The target was the BTB/POZ domain-containing protein At4g08455 from Arabidopsis thaliana. Its modelled binding site was largely helical, combining a hydrophobic patch with charged and polar side chains.

Target sequence: MRCISCREEYLPRNAGTCKECYVEAGETEEELKREIDDLKAKVAFLRLSSSLDHGTSSTSRSFTDVVLIASEDNAGSPPIPAHKSVLVSRSPVFKAMLENEMEESLSGTIKISDVSYDALRTFVYYLYTAEACLDEQMACDLLVMSEKYQVKHLKSYCERFLVTKLSPDNSLMTYAFAHQHNAKHVLDAALSQIVENMDKLTKREEYMELVEKDPRLIVEIYEAYLSKQVNTAAGGTSTSKTS

Starting nanobody (VHH): EVQLVESGGGLVQPGGSLRLSCAASRFTFSKDAMYWVRQAPGKGLEWVSEISQDGSWTKYPDSVKGRFTISRDNAKNTLYLQMNSLRPEDTAVYYCAAGGYRPFPSGTKQYFVYRGQGTLVTVSS

The predicted pose of the binder on its target:
Amino acid sequence: MRCISCREEYLPRNAGTCKECYVEAGETEEELKREIDDLKAKVAFLRLSSSLDHGTSSTSRSFTDVVLIASEDNAGSPPIPAHKSVLVSRSPVFKAMLENEMEESLSGTIKISDVSYDALRTFVYYLYTAEACLDEQMACDLLVMSEKYQVKHLKSYCERFLVTKLSPDNSLMTYAFAHQHNAKHVLDAALSQIVENMDKLTKREEYMELVEKDPRLIVEIYEAYLSKQVNTAAGGTSTSKTS
Amino acid sequence: EVQLVESGGGLVQPGGSLRLSCAASRFTFSKDAMYWVRQAPGKGLEWVSEISQDGSWTKYPDSVKGRFTISRDNAKNTLYLQMNSLRPEDTAVYYCAAGGYRPFPSGTKQYFVYRGQGTLVTVSS
């Protein structure tokens, strides 16, 4: 019997893995665990959450030099103080905005339209900490913001969350959303879900909405469906014939 | 630095015409359905027209149908609204907006990814 890992011949005492490769895998796992713990400690050291003054009641000596305002909430939203240095280090878009001595750089105010206060606050917190508490709506809001401000790490985080929430019921609108915001990981996952459930999805209101508003998305879906039908028929036909 | 900048507003007499433009920068204009919306003094936002990503269909409410024409030039990243047979009730600030899709319903509000600052149209004698 040959080890599935190293291909060396051994007596069949371990389910296809020789003792030496099994021990090596365990040692590798422990080394990776130590490396993960070390990286977690480094991340904890580098986080800037205390600079947002959450839980600090004594002073406002955070040395903020810019405020962000969520315009969607009309004059009722409090300004969000921030540091230009953090914004520019995390976002090429803020870097361009704040280094060009335009209205935002001179006034110290960045107005962001079509975003709720909660979404903007969570977005800013992510720039400082690389953490965000996501729900379905927040993940969509932050994905849009991450694309707009080119914060790739947040975009990837939101995409992973949205894939976990994907279902046949939301697959058509998730596909359209991902297509609009260049969210390729979510796009591919949604398309796969749609193709597997085509017969049910063509009867939904969301399908009719897409046919009316953006028929090119429907064409792309059918092209993917046809491609899978050709590949599946070839493979599935062979399997069916052997049974 | 995504921007939608409206222009072409002004004072016009009833029955006159105006053409509004909206210049888009720093986003993929051709991937978004585009809208014109307006806000008359003391009123909320009113949808005025919608155009698909490639311009293959348009949609209007009854209040402007036959008088207004939306169009787009994706090569120039520009949205247009041709307004003919203008009436005093068309007086408003006009905004262009990029629409969006949402996977999860969030109420009845129209979702816009981006919206401009508006251009004032005044129709009066």

The structures were computed, so every effect on binding is a prediction and not a measurement. Numbering is sequential along each chain and follows no antibody scheme.

At the start, binder CDR3 residues Y101 to F104 lay against a target surface that included C140, D141, F177 and Q180. CDR2 met target E212 to D214, and CDR1 reached target Q180. Each mutant was compared with the parent sequence, the best design up to that point.

## Mutant 1: position 101

Replacing Y with Q at position 101, in CDR3, ranked worse. The tyrosine had rested against target A176, F177 and L210, with its backbone hydrogen-bonded to target Q180. The mutant had no reliable pose; a small polar amide probably could not substitute for a ring on this hydrophobic patch.

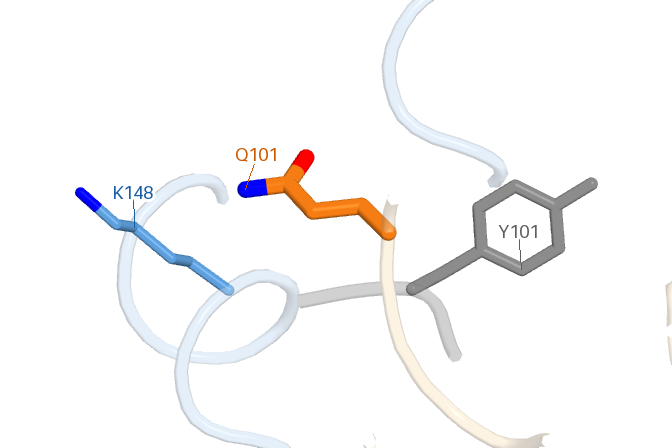
Y to Q at position 101 near target K148, with the old binder overlaid on the new pose (old side chain gray, new one orange, target residues blue). Throughout, dashed lines are the polar contacts of just the one model drawn; only those that persist from model to model count as bonds in the text.

## Mutant 2: position 57

W to E at position 57, in CDR2, was disfavored by the calculation. The tryptophan had lain against target E212 and K213, whereas the mutant could not be placed with confidence. Glutamate likely suffered from lacking a flat packing surface and from sharing the charge of target E212.

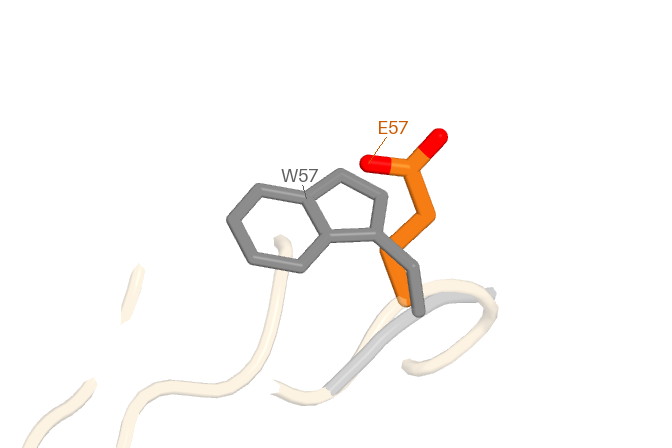
W to E at position 57, with the old binder overlaid on the new pose and no target residue close enough to draw.

## Mutant 3: position 102

With R to W at position 102, in CDR3, the modelled interaction got weaker. Arginine had contacted target C140 and formed a salt bridge with target D141. No dependable pose emerged for tryptophan, which suggested that bulk was a poor exchange for the charge pair.

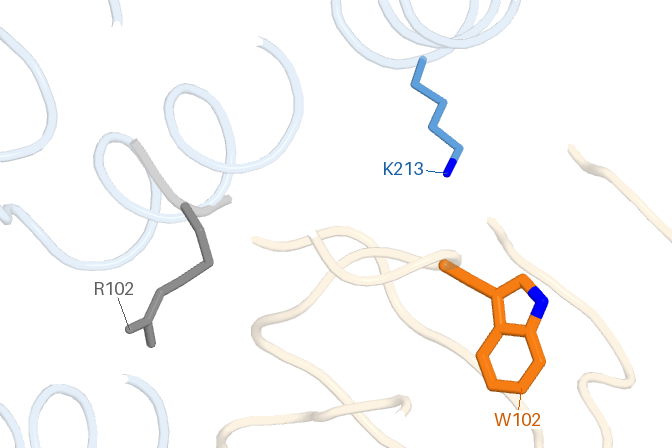
R to W at position 102 near target K213, with the old binder overlaid on the new pose.

## Mutant 4: position 57

W to Y at position 57 ranked better, and this mutant became the parent sequence. Tyrosine lay against target E212 and K213 just as tryptophan had. Together with the glutamate result, this pointed to a preference for an aromatic ring along those long side chains, although the contacts did not explain the advantage of tyrosine.

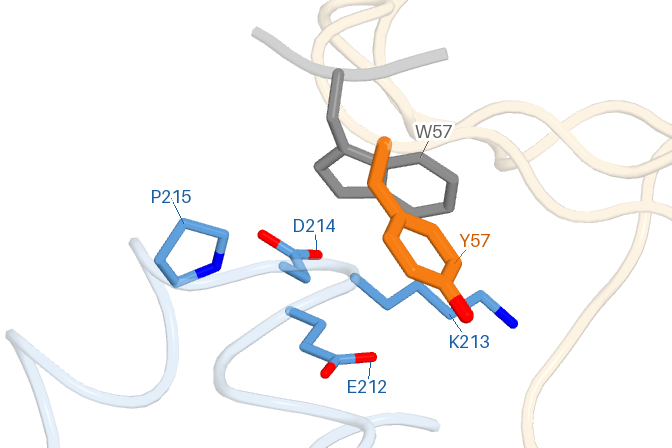
W to Y at position 57, beside target E212, K213, D214 and P215.

## Mutant 5: position 54

D to W at position 54, in CDR2, left the ranking essentially unchanged and was not kept. Aspartate had no consistent partner, while tryptophan reached target R216. Elsewhere, binder Q39 gained a hydrogen bond to target N74, and binder P105 and S106 engaged target Q137. The added contacts brought no clear predicted benefit.

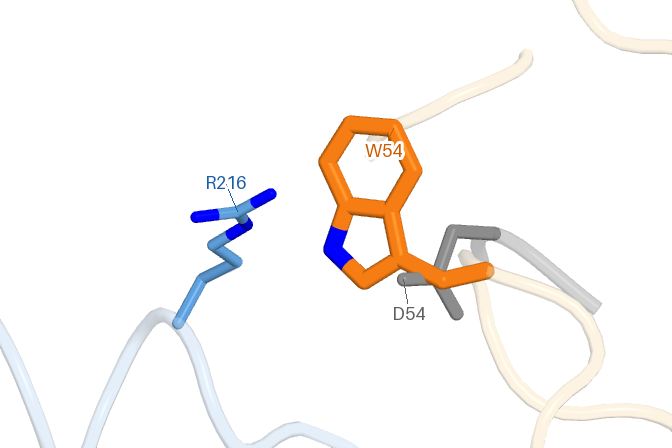
D to W at position 54, beside target R216.

## Mutant 6: position 114

Y to I at position 114, in CDR3, ranked far lower. The tyrosine had leaned on target K148, and the mutant had no well-defined pose. A ring may cover the lysine's hydrocarbon stem better than a branched side chain, or may support the loop's shape; the modest contact alone did not explain so large a loss.

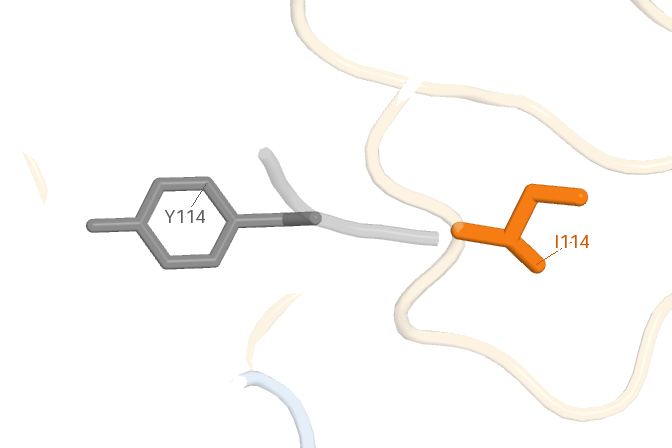
Y to I at position 114, with the old binder overlaid on the new pose and no target residue within drawing range.

## Mutant 7: position 32

D to S at position 32, in CDR1, was computed to be strongly favorable and entered the parent sequence. Both residues hydrogen-bonded to target Q180. With serine, neighboring binder K31 also settled against target Q180 and hydrogen-bonded to the backbone of target H179, while binder E1 met target M97. A small neutral residue plausibly let CDR1 fit more closely without the cost of stripping water from a carboxylate.

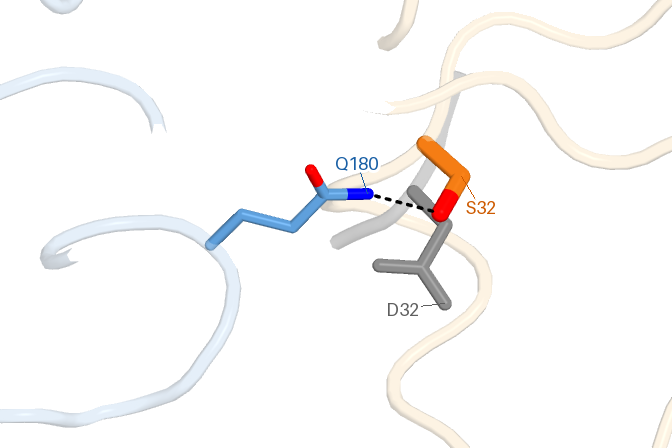
D to S at position 32, beside target Q180.

## Mutant 8: position 103

Replacing P with Y at position 103, in CDR3, made the modelled interaction much weaker. Proline had nestled among target C140, M173, T174 and F177, and the mutant's placement was uncertain. Tyrosine was probably too large for that space, and it also removed proline's restraint on the backbone.

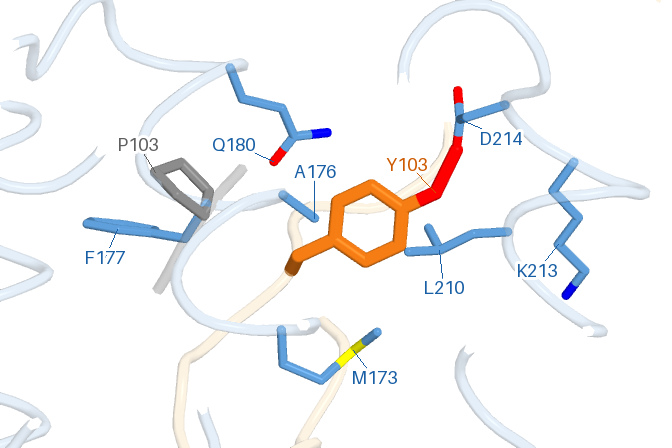
P to Y at position 103 near target M173, F177, Q180 and L210, with the old binder overlaid on the new pose.

## Mutant 9: positions 31 and 100

K to F at position 31, in CDR1, together with G to Q at position 100, in CDR3, ranked far worse. Phenylalanine retained contact with target H179 and Q180 and reached R216, but lacked lysine's hydrogen bonds to the target's H179 backbone and N182. Glutamine hydrogen-bonded to target H181, where glycine had only grazed Q180.

Binder Q53 also traded its hydrogen bond to target D214 for a backbone bond with target K213, and binder E1 changed partners. Lost polar contacts were a plausible cause, but neither replacement was tested alone.

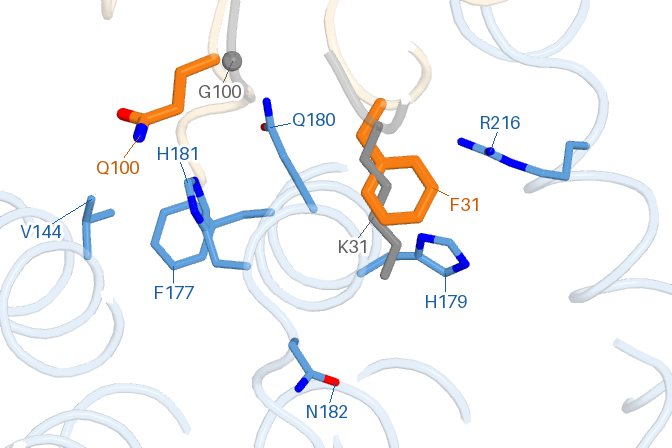
K to F at position 31 and G to Q at position 100, near target H179, Q180, H181, N182 and R216.

## Mutant 10: positions 100 and 114

G to K at position 100 with Y to N at position 114 was strongly disfavored by the calculation. In the parent sequence, the glycine had only brushed target Q180, and the tyrosine had lightly touched target D114, V144 and K148. The mutant gave no trustworthy pose. This agreed with the earlier cost of removing the ring at binder position 114, although the lysine may also have contributed.

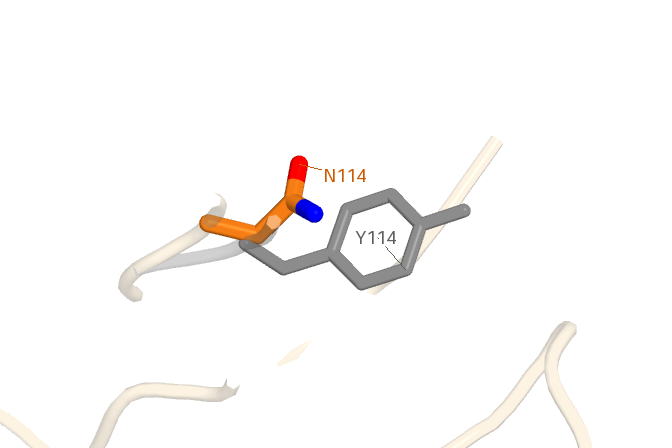
Y to N at position 114, with the old binder overlaid on the new pose and no target residue near enough to show.

## Mutant 11: positions 100 and 113

G to S at position 100 and V to S at position 113, both in CDR3, ranked higher as a pair and were carried forward. Binder S100 hydrogen-bonded to target H181, in place of glycine's faint contact with Q180. Binder V113 had packed against target H181, whereas its serine replacement only skimmed target D114, V144 and H181.

Along the loop, binder Y101 gained packing with target Q180, binder R102 met target F177, and the backbone of binder F104 hydrogen-bonded to target Q137; binder P103 lost target M173. The loop may have seated better, but neither serine could be credited alone. Mutant 9 had also bonded to target H181, so that bond did not guarantee a gain.

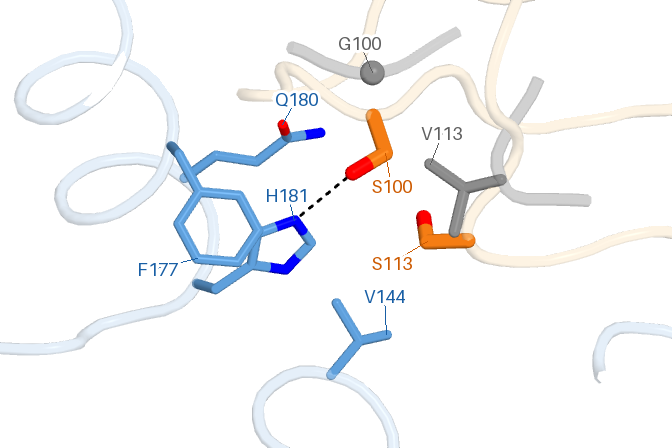
G to S at position 100 and V to S at position 113, near target V144, F177, Q180 and H181.

## Mutant 12: positions 102 and 114

Combining R to Y at position 102 with Y to K at position 114 was computed to be highly unfavorable. The arginine had paired with target D141 and contacted C140 and F177, while the original tyrosine had rested on target K148. No pose was reliable. Losing the salt bridge and bringing lysine toward another lysine could both have hurt, consistent with the single replacements at these positions.

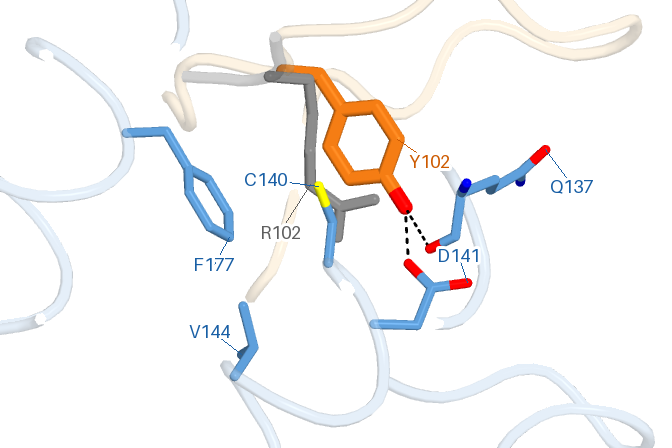
R to Y at position 102, near target Q137, C140, D141, V144 and F177.

## Mutant 13: positions 50 and 56

After E to L at position 50 and S to H at position 56, both in CDR2, the modelled interaction got much weaker. Leucine still touched target K213 but could not form glutamate's salt bridge with it. Serine had grazed target E212, and histidine found no steady partner.

The pose shifted, bringing binder V2 to target K148 and binder A33 to target K213 and D214. Binder K31 and S32 lost hydrogen bonds to target H179 and Q180, and binder S52 left target K213. The missing salt bridge was a likely contributor, though its effect was not isolated.

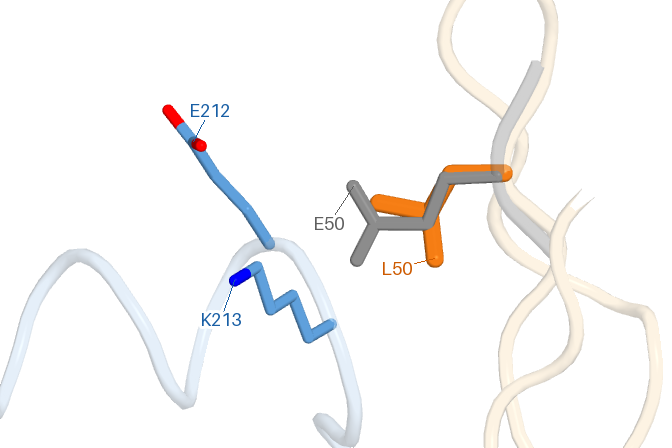
E to L at position 50 near target E212 and K213, with the old binder overlaid on the new pose.

## Mutant 14: position 53

Q to H at position 53, in CDR2, ranked much lower. Glutamine had packed against and hydrogen-bonded to target D214, while histidine scarcely reached target K213 and D214. CDR1 also lost its hydrogen bonds to target H179, Q180 and N182. New links from binder E1 to target K148 and from binder S100 to target Q180 did not compensate. The stiffer histidine probably could not reproduce glutamine's geometry.

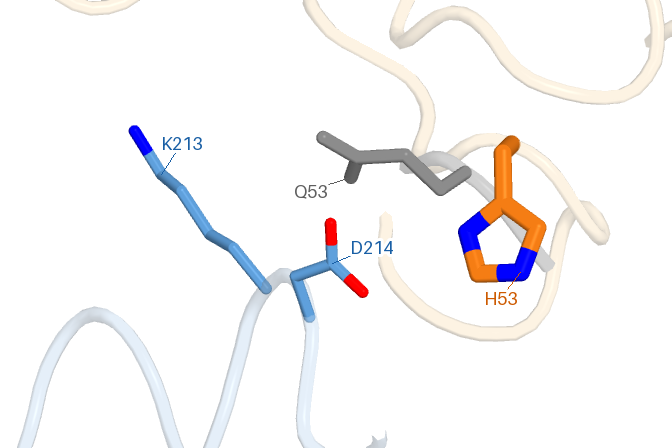
Q to H at position 53, beside target K213 and D214.

## The top-ranked design

Mutant 11 was the best overall and ranked far above the start, with a confidently predicted interface. It carried D to S at position 32, W to Y at position 57, G to S at position 100 and V to S at position 113.

Final sequence: EVQLVESGGGLVQPGGSLRLSCAASRFTFSKSAMYWVRQAPGKGLEWVSEISQDGSYTKYPDSVKGRFTISRDNAKNTLYLQMNSLRPEDTAVYYCAAGSYRPFPSGTKQYFSYRGQGTLVTVSS

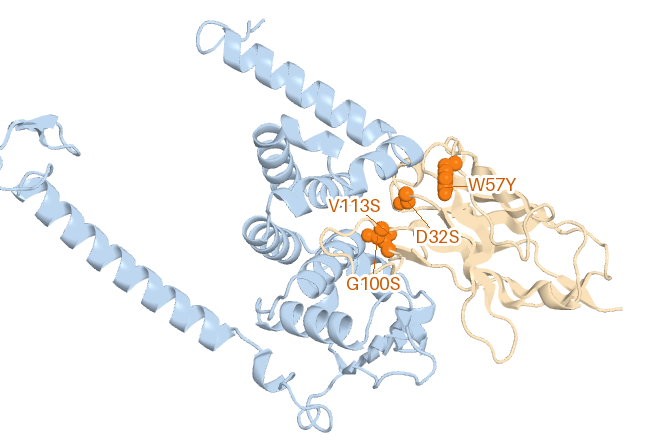
The final complex, with the target pale blue, the binder pale orange and the side chains that differ from the start as orange spheres.

## What the predictions favored

In the binder's CDR3, the predictions favored aromatic Y101 and compact P103 on the hydrophobic patch around target F177, positive R102 opposite target D141, and aromatic Y114 near target K148. Binder F104 added packing but was never varied. Serines at binder positions 100 and 113 were favored as a pair.

In CDR1, the calculation preferred small, neutral S32 facing target Q180. In CDR2, it preferred Y57 along target E212 and K213, and the flexible amide of Q53 at target D214. Binder K31, bonded to target H179 and N182, and binder E50, paired with target K213, appeared worth retaining, although that evidence came from double mutants.

The replacements to avoid, by these predictions, were those that removed the rings at binder positions 57, 101 or 114, put a bulky residue at 103 or histidine at 53, or broke the salt bridges to target D141 and K213.